Mutations in a minibinder against a putative NAD(P)H nitroreductase

The target is a putative NAD(P)H nitroreductase, or possibly one domain of it: MEYTVTKSQLAKVIRERRAVKKGYNNKEVKKETILELLQDAIWAPNHGMRQPWRFIFVGQNKRPDFAKKVAATYPEERQKNREDYLNEPNAILVVVMEEAEIQKQWEENYGAVACMVQNFWLLAWEKQLGVVWKTNPHIYDPAVNDLLQLKENEKIIGFLHLGYFDEKPAVKERTPIEEKFSLF

The starting binder has 72 residues: RVYYLSGYPEDSPEFNNLVEEVADMFVLEKDEARSIVKELKKEGKSLDELYYYLMKVYAGNVEAYYRFMKHR

Modelled complex:
């Protein structure tokens, strides 16, 4: 933390970034802020310049209706739990990927989207905007694809739960890199 | 190819990580998720069978299960 010489600012942000899963405050997450972050985030590596991403922003005014509609795809006894969960963040950014018939291209597209999401996450962290990338069962449900009017060759990669936060999550250490590094 | 829950010793880091993943994905209390994983492990179930049960019971959607298990 008190690294003031030689350590790059980029490296500090990469190390400090955390998933923020709870403890969101009530500050509104505005679409203009998200668009500003996305403008930079999409400068991720993306093979073939396919740019295989698009986004659906669910702001605080529409989130309650969205949460209710997504929760309705669950069994009746689970719907309140799902609705409450989806109402925890101030806003949700749905990340959609263009799929590809060829497996290699599909993998390249997913890699591009993941790199873009990481860029977005780092940028959000610098603004103290909490992000977590969620892949709950509803992102695999065809009814949710229909709700969001996804095209046939599109996949929901995740819901990014968005909210400003007052307290940083606990740090989780990484395995020493020497354990996963070898020479040919 | 088939990962059995017997390969996750109770109280191991792998078992605890699986419980946390289940609790997180299905928004369950940690104790509830742990109980489910323990029961299916005791029954000799595979990881695939655990997710089938969870998707069927807690997500109510077998079609979503097949999409969840599909590579693409």
């Amino acid at each position: 933390m008190e690294y003031t010489v030689t350590k790059s600012q980029l490296a500090k942000v990469i190390r400090e970034r955390r998933a923020v899963k709870k403890g969101y405050n009530n500050k509104e997450v505005k679409k203009e802020t998200i668009l500003e972050l996305l403008q930079d985030a999409i400068w991720a590596p993306n093979h073939g310049m396919r740019q295989p991403w698009r986004f659906i922003f669910v702001g605080q005014n529409k989130r309650p209706d969205f949460a209710k509609k997504v929760a309705a795809t669950y069994p009746e006894e689970r719907q309140k739990n799902r609705e409450d969960y989806l109402n925890e963040p101030n806003a949700i950014l749905v990340v959609v990927m263009e799929e590809a018939e060829i497996q290699k291209q599909w993998e390249e597209n997913y890699g591009a989207v993941a790199c873009m999401v990481q860029n977005f996450w780092l940028l959000a962290w610098e603004k103290q905007l909490g992000v977590v990338w969620k892949t709950n069962p509803h992102i695999y449900d065809p009814a949710v694809n229909d709700l969001l009017q996804l095209k046939e060759n599109e996949k929901i990669i995740g819901f990014l739960h968005l909210g400003y936060f007052d307290e940083k999550p606990a740090v989780k250490e990484r395995t020493p890199i020497e354990e996963k590094f070898s020479l040919f | 190819r088939v990962y059995y829950l017997s390969g996750y010793p109770e109280d191991s880091p792998e078992f605890n990580n699986l419980v946390e993943e289940v609790a997180d994905m299905f928004v369950l209390e940690k104790d509830e998720a742990r109980s489910i994983v323990k029961e299916l492990k005791k029954e000799g179930k595979s990881l695939d069978e655990l997710y089938y049960y969870l998707m069927k019971v807690y997500a109510g959607n077998v079609e979503a299960y097949y999409r969840f298990m599909k590579h693409r």

All structures and binding effects described here are inferred by computation, not observed in experiments.

Round 1 changes R to N at position 67, in the binder's helix 4, and the mutation is expected to help. R67 lies against target Y140 and P142. The shorter N67 leaves P142 but stays on Y140 and forms a hydrogen bond to its backbone, which suggests that a compact amide suits this spot. Binder R72 also gains a salt bridge with target E99. This variant becomes the parent sequence, the design on which further mutations are made.

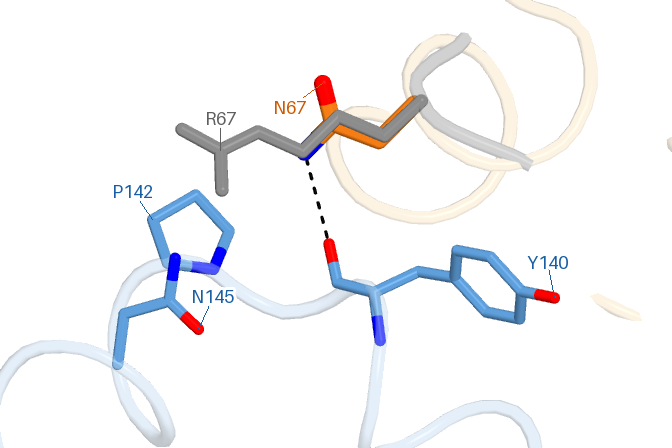
R to N at position 67, with the old side chain in gray, the new one in orange, and target Y140, P142 and N145 in blue. Throughout, dashed lines are the polar contacts of just the one model drawn; a bond that most other predictions lack is treated as absent in the text.

Round 2 changes Y to M at position 58, in helix 3, and comes out level in the prediction. Both side chains rest against target R78, so that contact does not seem to need an aromatic ring. Binder D24 picks up a backbone hydrogen bond to target N136, with no evident benefit. The parent sequence keeps Y58.

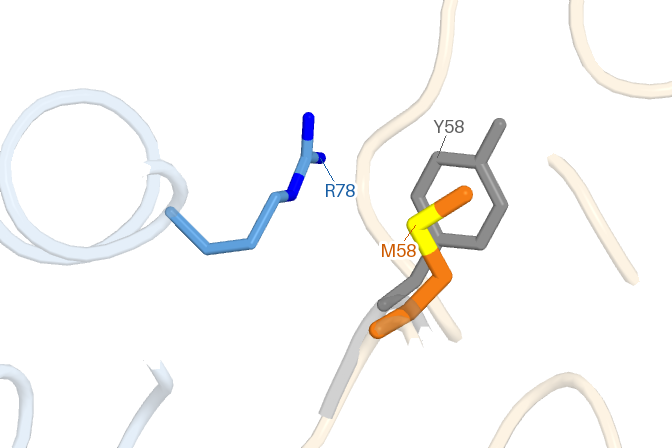
Y to M at position 58, beside target R78.

Round 3 changes V to K at position 27, in the loop after helix 1, and is strongly disfavored by the calculation. V27 sits against target R82 and Y85, with backbone hydrogen bonds to R78 and N81. The K27 variant cannot be placed reliably on the target, so its contacts are unknown. A long, positive side chain is plausibly a poor replacement for a small hydrophobic one so near the target's arginines. V27 stays.

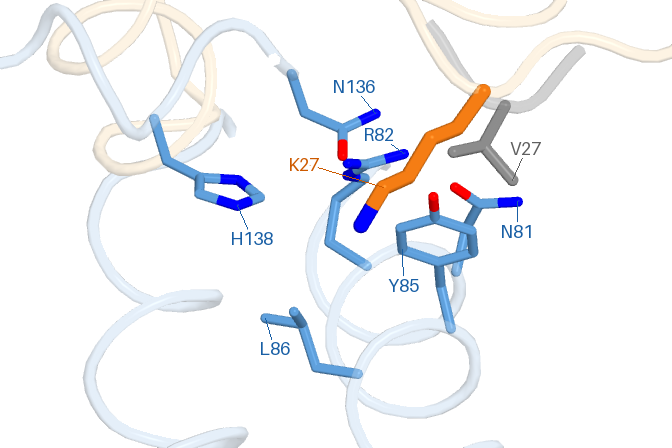
V to K at position 27, with the variant overlaid on the parent's pose near target N81, R82 and Y85.

Round 4 combines K to I at position 30, in helix 2, with Y to I at position 58, and the pair outperforms the parent sequence in silico. Position 30 has no lasting contact with the target before or after, and I58 leans on target R78 as the tyrosine does. The surrounding contacts shift: binder E32 gains a salt bridge with R78, while binder F26 loses its backbone hydrogen bond to that arginine. Farther away, binder H71 settles against target W106, A64 leaves target D141, and R72 loses its salt bridge with target E99. The smaller residue at 58 may let R78 pair with E32, but neither mutation is tested alone. Both are carried forward.

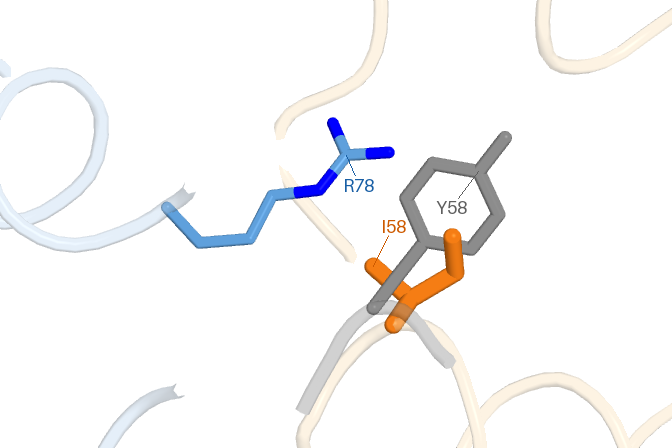
Y to I at position 58, next to target R78.

Round 5 pairs A to V at position 59, in helix 3, with N to R at position 67, and comes out behind in the prediction. V59 touches target Y74 and P137, just as A59 does. R67 regains target P142 but gives up the hydrogen bond to the Y140 backbone. Elsewhere, binder M25 and H71 lose their packing with target N136 and W106 respectively, while A64 returns to target D141. Undoing round 1 probably accounts for some of the loss, and the effect of the valine remains unclear. Neither mutation is kept.

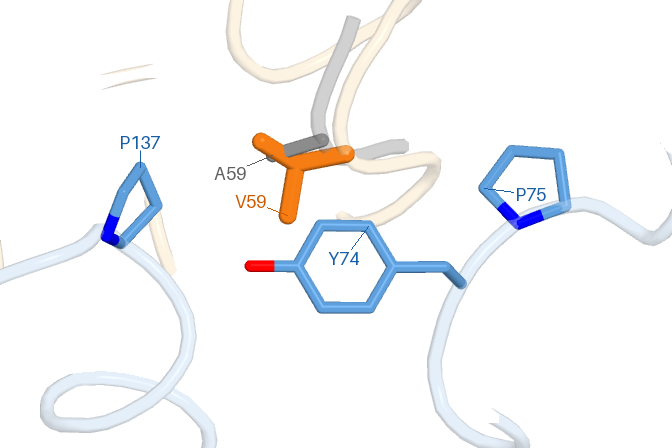
A to V at position 59, with target Y74, P75 and P137.

In round 6, I to M at position 58 comes with E to S at position 63, in helix 4, and together they are expected to hurt. M58 still meets target R78, S63 still meets target P142, and binder A64 gains contact with target D141. These contacts do not explain the decline or show which mutation causes it. The parent sequence is unchanged.

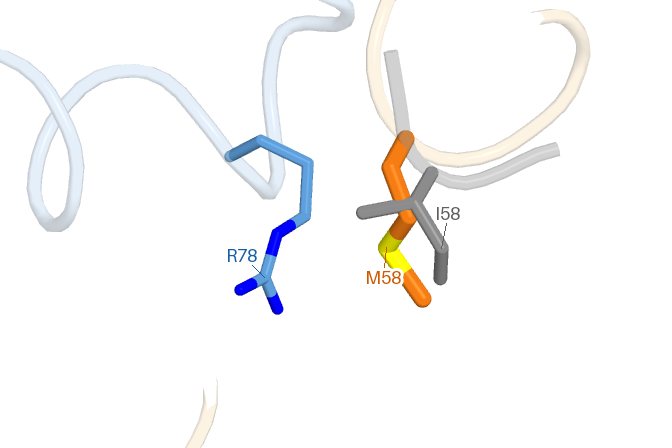
I to M at position 58, alongside target R78.

Round 7 changes V to F at position 27 and H to S at position 71, in the C-terminal loop. The variant underperforms by a wide margin in silico. F27 keeps target R82 and Y85 and reaches Y74, N136 and H138 as well, but the backbone hydrogen bond to target N81 disappears. S71 gives up the histidine's contact with target W106, while binder A64 gains target D141. The large ring may push the loop out of position even as it touches more of the target, although its effect cannot be separated from the serine's. Both mutations are dropped.

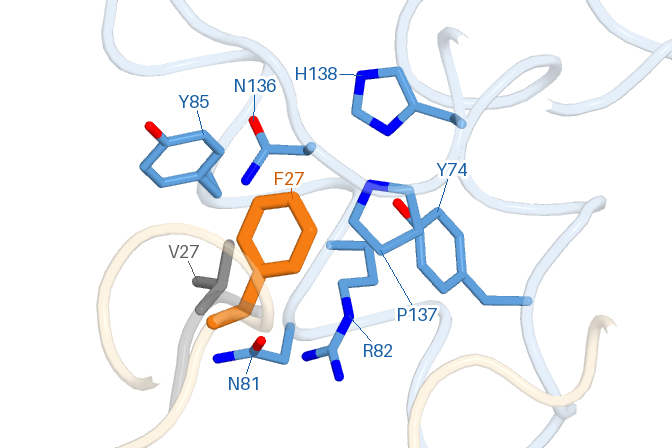
V to F at position 27, among target Y74, N81, R82, Y85, N136 and H138.

Round 8 changes L to S at position 28, in the loop after helix 1, and the calculation strongly disfavors it. L28 only grazes target R78, whereas S28 makes a hydrogen bond to target R82. However, binder F26 loses its backbone hydrogen bond to R82, and binder M25 no longer nestles against target N136 and P137. The leucine may hold this stretch of the binder in shape, which would make it important despite its scant contact with the target. L28 is retained.

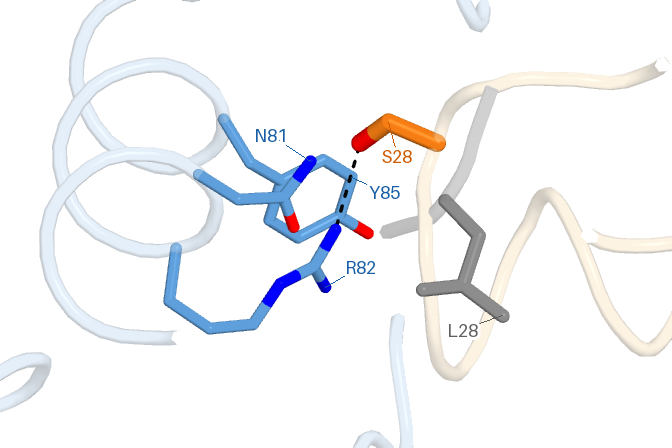
L to S at position 28, with the parent binder overlaid on the new pose near target N81, R82 and Y85.

Round 9, H to M at position 71, is expected to make little difference. H71 lies against target W106, while M71 finds no stable partner. Binder R72 gains a backbone hydrogen bond to target Q103, so either the changes offset each other or this end of the binder contributes little. The parent sequence keeps H71.

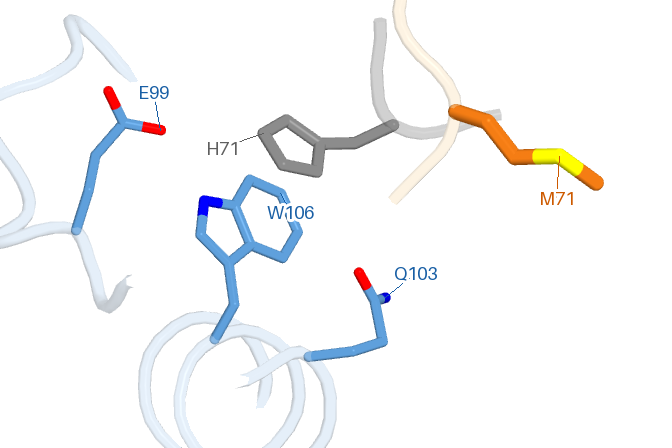
H to M at position 71, with target E99, Q103 and W106.

Round 10 changes N to Y at position 61, in the loop between helices 3 and 4, and underperforms in silico. N61 forms a hydrogen bond with target D141. The tyrosine instead presses against target P137 and D141, and binder N67 loses its packing with target Y140. A bulky ring in this turn may disturb how helix 4 sits on the target. The mutation is set aside.

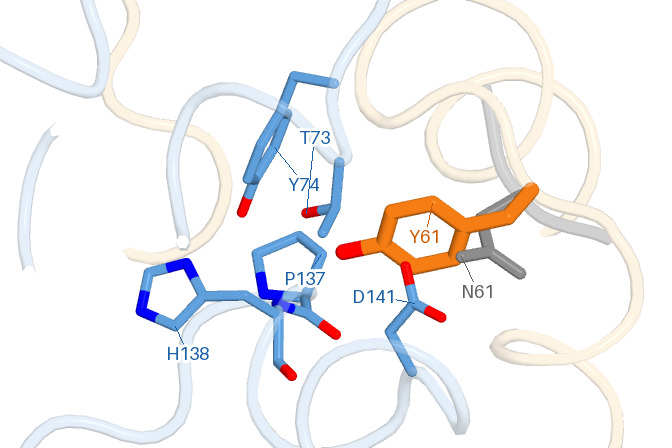
N to Y at position 61, near target Y74, P137 and D141.

Round 11 joins F to Q at position 26, in helix 1, with A to W at position 64, in helix 4, and comes out far behind in the prediction. Q26 keeps the backbone hydrogen bond to target R82 and also bonds to it through the side chain, but the ring's contact with target P137 is gone. Where A64 touches only target Y140, W64 spreads over T73, Y74, P137, Y140 and D141, with a hydrogen bond to D141. Binder M25 and I58 lose their packing with target N136 and R78 respectively. Removing the phenylalanine, wedging in the tryptophan, or both could be responsible. Neither is carried forward.

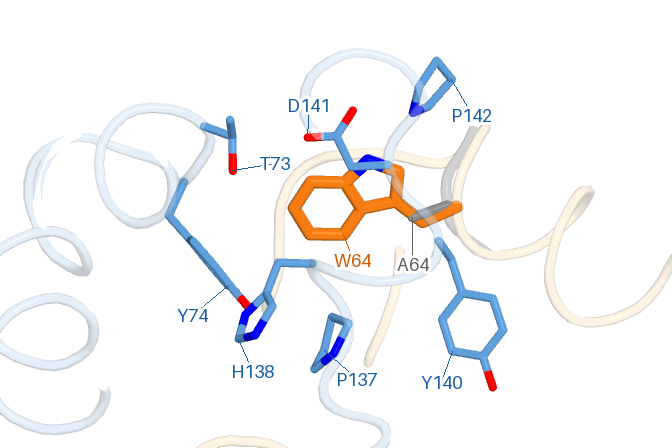
A to W at position 64, among target T73, Y74, P137, Y140 and D141.

Round 12 changes N to S at position 61 and is favored by the calculation. The hydrogen bond to target D141 is lost, and the serine only brushes that residue. In exchange, binder A64 closes onto D141 and binder M25 reaches target Y140. Taken with the tyrosine result, this suggests that a small residue in the turn lets other parts of the binder sit closer, which is worth more than the hydrogen bond. S61 joins N67, I30 and I58 in the parent sequence.

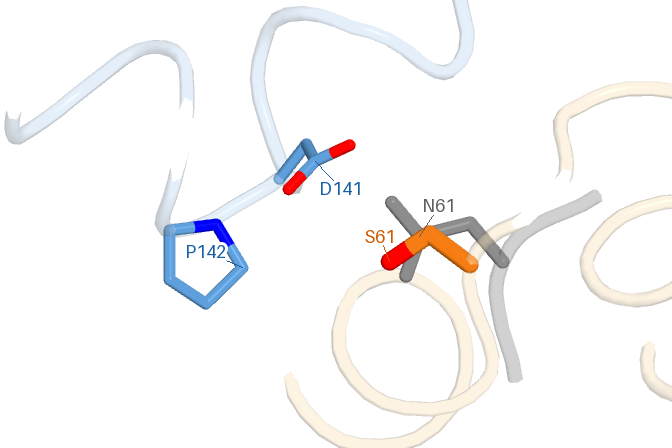
N to S at position 61, beside target D141 and P142.

Round 13, F to I at position 26, is expected to hurt a great deal. Like the phenylalanine, I26 touches target P137 and makes a backbone hydrogen bond to target R82. The differences lie elsewhere: binder M25 loses its packing with target N136 and Y140, and binder R72 replaces H71 against target W106 while gaining a backbone hydrogen bond to target Q103. Hydrophobicity alone appears insufficient here, and the flat ring may help to position M25. F26 remains.

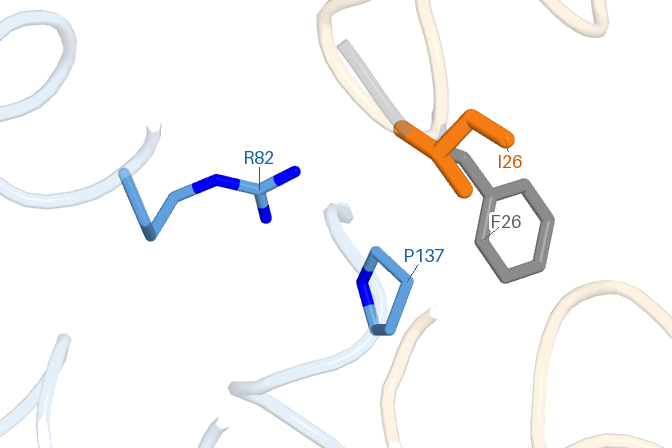
F to I at position 26, with target R82 and P137.

Round 14 changes H to N at position 71 and performs on a par with the parent sequence in silico. In the current parent, H71 rests on target W106 and forms hydrogen bonds with both Q103 and W106. N71 retains only a glancing contact with Q103, which implies that those interactions add little to predicted binding. The mutation is not adopted.

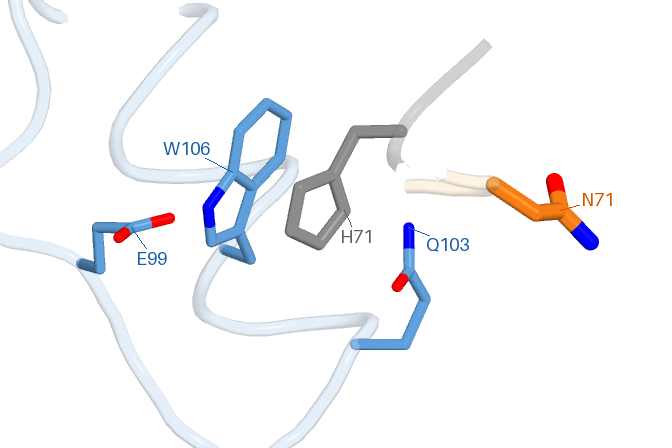
H to N at position 71, near target E99, Q103 and W106.

Round 15 changes H to F at position 71, and the calculation shows no clear preference. The phenyl ring preserves the contact with target W106 but cannot make the histidine's hydrogen bonds. With methionine, asparagine and phenylalanine all about neutral, the position looks tolerant of quite different chemistry. H71 stays in the parent sequence.

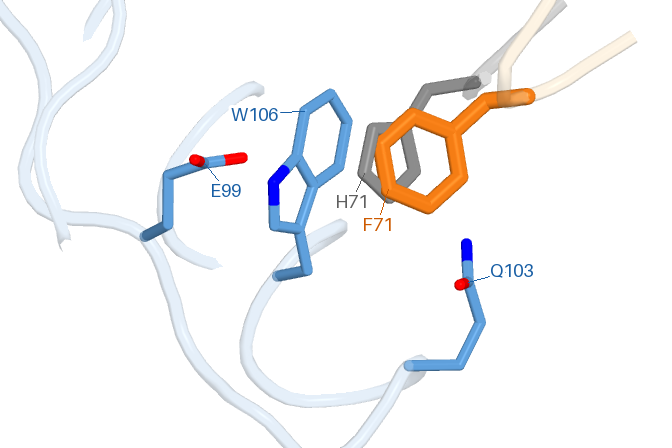
H to F at position 71, alongside target E99, Q103 and W106.

Round 16 combines F to Y at position 26 with I to K at position 58, and is disfavored by the calculation. Y26 stays against target P137, but its backbone hydrogen bond moves from target R82 to R78. K58 trades the isoleucine's packing against R78 for a backbone hydrogen bond, and the salt bridge between binder E32 and R78 is lost. A positive lysine could repel that arginine or compete for E32, though the added hydroxyl at 26 may also contribute. Both mutations are discarded.

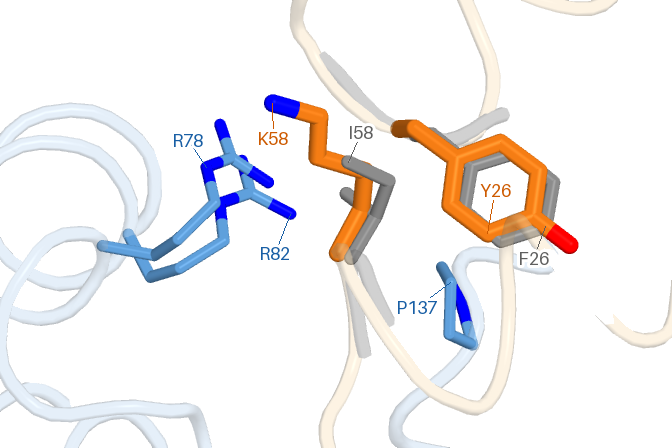
F to Y at position 26 and I to K at position 58, with target R78, R82 and P137.

Round 17 changes N to W at position 67 and comes out behind in the prediction. The tryptophan covers target Y140 and P142, much as the original arginine does, and likewise lacks the hydrogen bond to the Y140 backbone. Both results suggest that this bond matters more than the extra reach of a large side chain. N67 is kept.

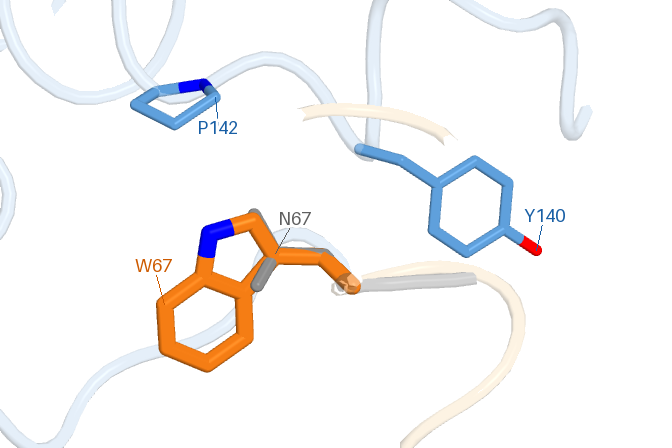
N to W at position 67, next to target Y140 and P142.

Round 18 changes V to A at position 27 and I to V at position 58, and the pair underperforms in silico. V58 still contacts target R78. A27 only skims target N81 and R82, without the valine's packing against Y85 or its backbone hydrogen bond to N81, and binder F26 loses its backbone hydrogen bond to R82. The losses cluster around position 27, suggesting that alanine is too small, but a cost from V58 cannot be excluded. The parent sequence stands.

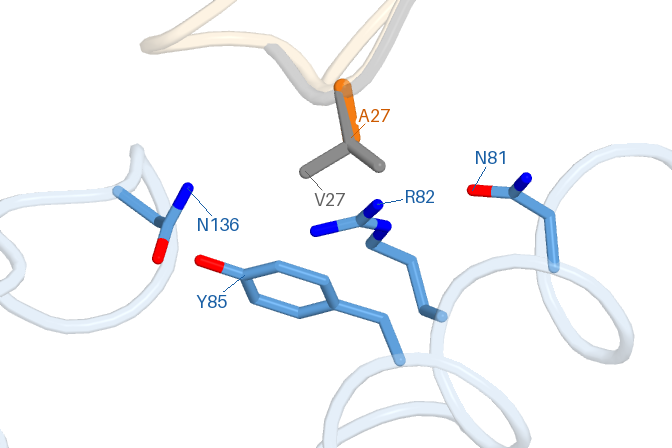
V to A at position 27, with target N81, R82, Y85 and N136.

The best design overall is the one from round 12, which comes out far ahead of the starting binder in the prediction and has a confidently modelled interface. It carries K to I at position 30, Y to I at position 58, N to S at position 61 and R to N at position 67.

Its sequence is: RVYYLSGYPEDSPEFNNLVEEVADMFVLEIDEARSIVKELKKEGKSLDELYYYLMKVIAGSVEAYYNFMKHR

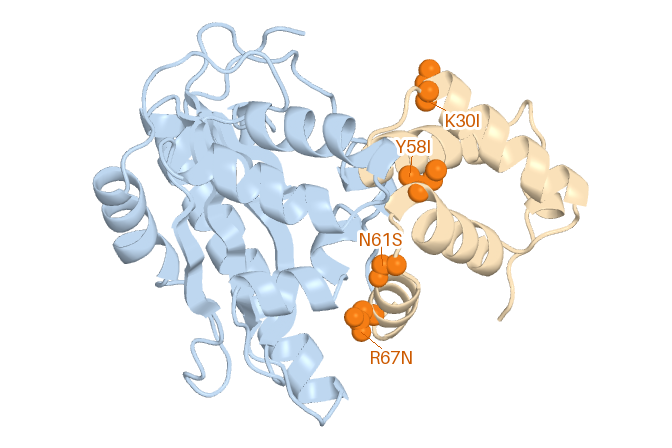
The whole final complex, with the target in pale blue, the binder in pale orange, and side chains that differ from the start as orange spheres.

For this target, the predictions favor keeping binder positions 24 to 28 intact. D24 pairs with target K134, M25 lies across target N136, P137 and Y140, and F26 and V27 make backbone hydrogen bonds to target R82 and N81 respectively. Among the residues tried, position 26 does best with phenylalanine against target P137, and position 27 with valine against target R82 and Y85. Variants with a charged, larger or smaller residue at 27 all fall behind, although the latter two carry a second mutation. Leucine is preferred to serine at 28, probably as structural support.

Around target R78, the favored arrangement is a hydrophobic I58 with a salt bridge from binder E32, obtained together with I30. Binder M55 and A59 cover target P137, while E63, A64 and F68 line the target's Y140 to P142 stretch. Here the calculations prefer compact residues, with serine at 61 and an asparagine at 67 that can bond to the target's backbone. Position 71 accepts several side chains. The predictions argue against bulk at 61, 67 and possibly 64, against positive charge at 27 and possibly 58, and against new contacts that come at the expense of those made by binder M25, F26 and V27.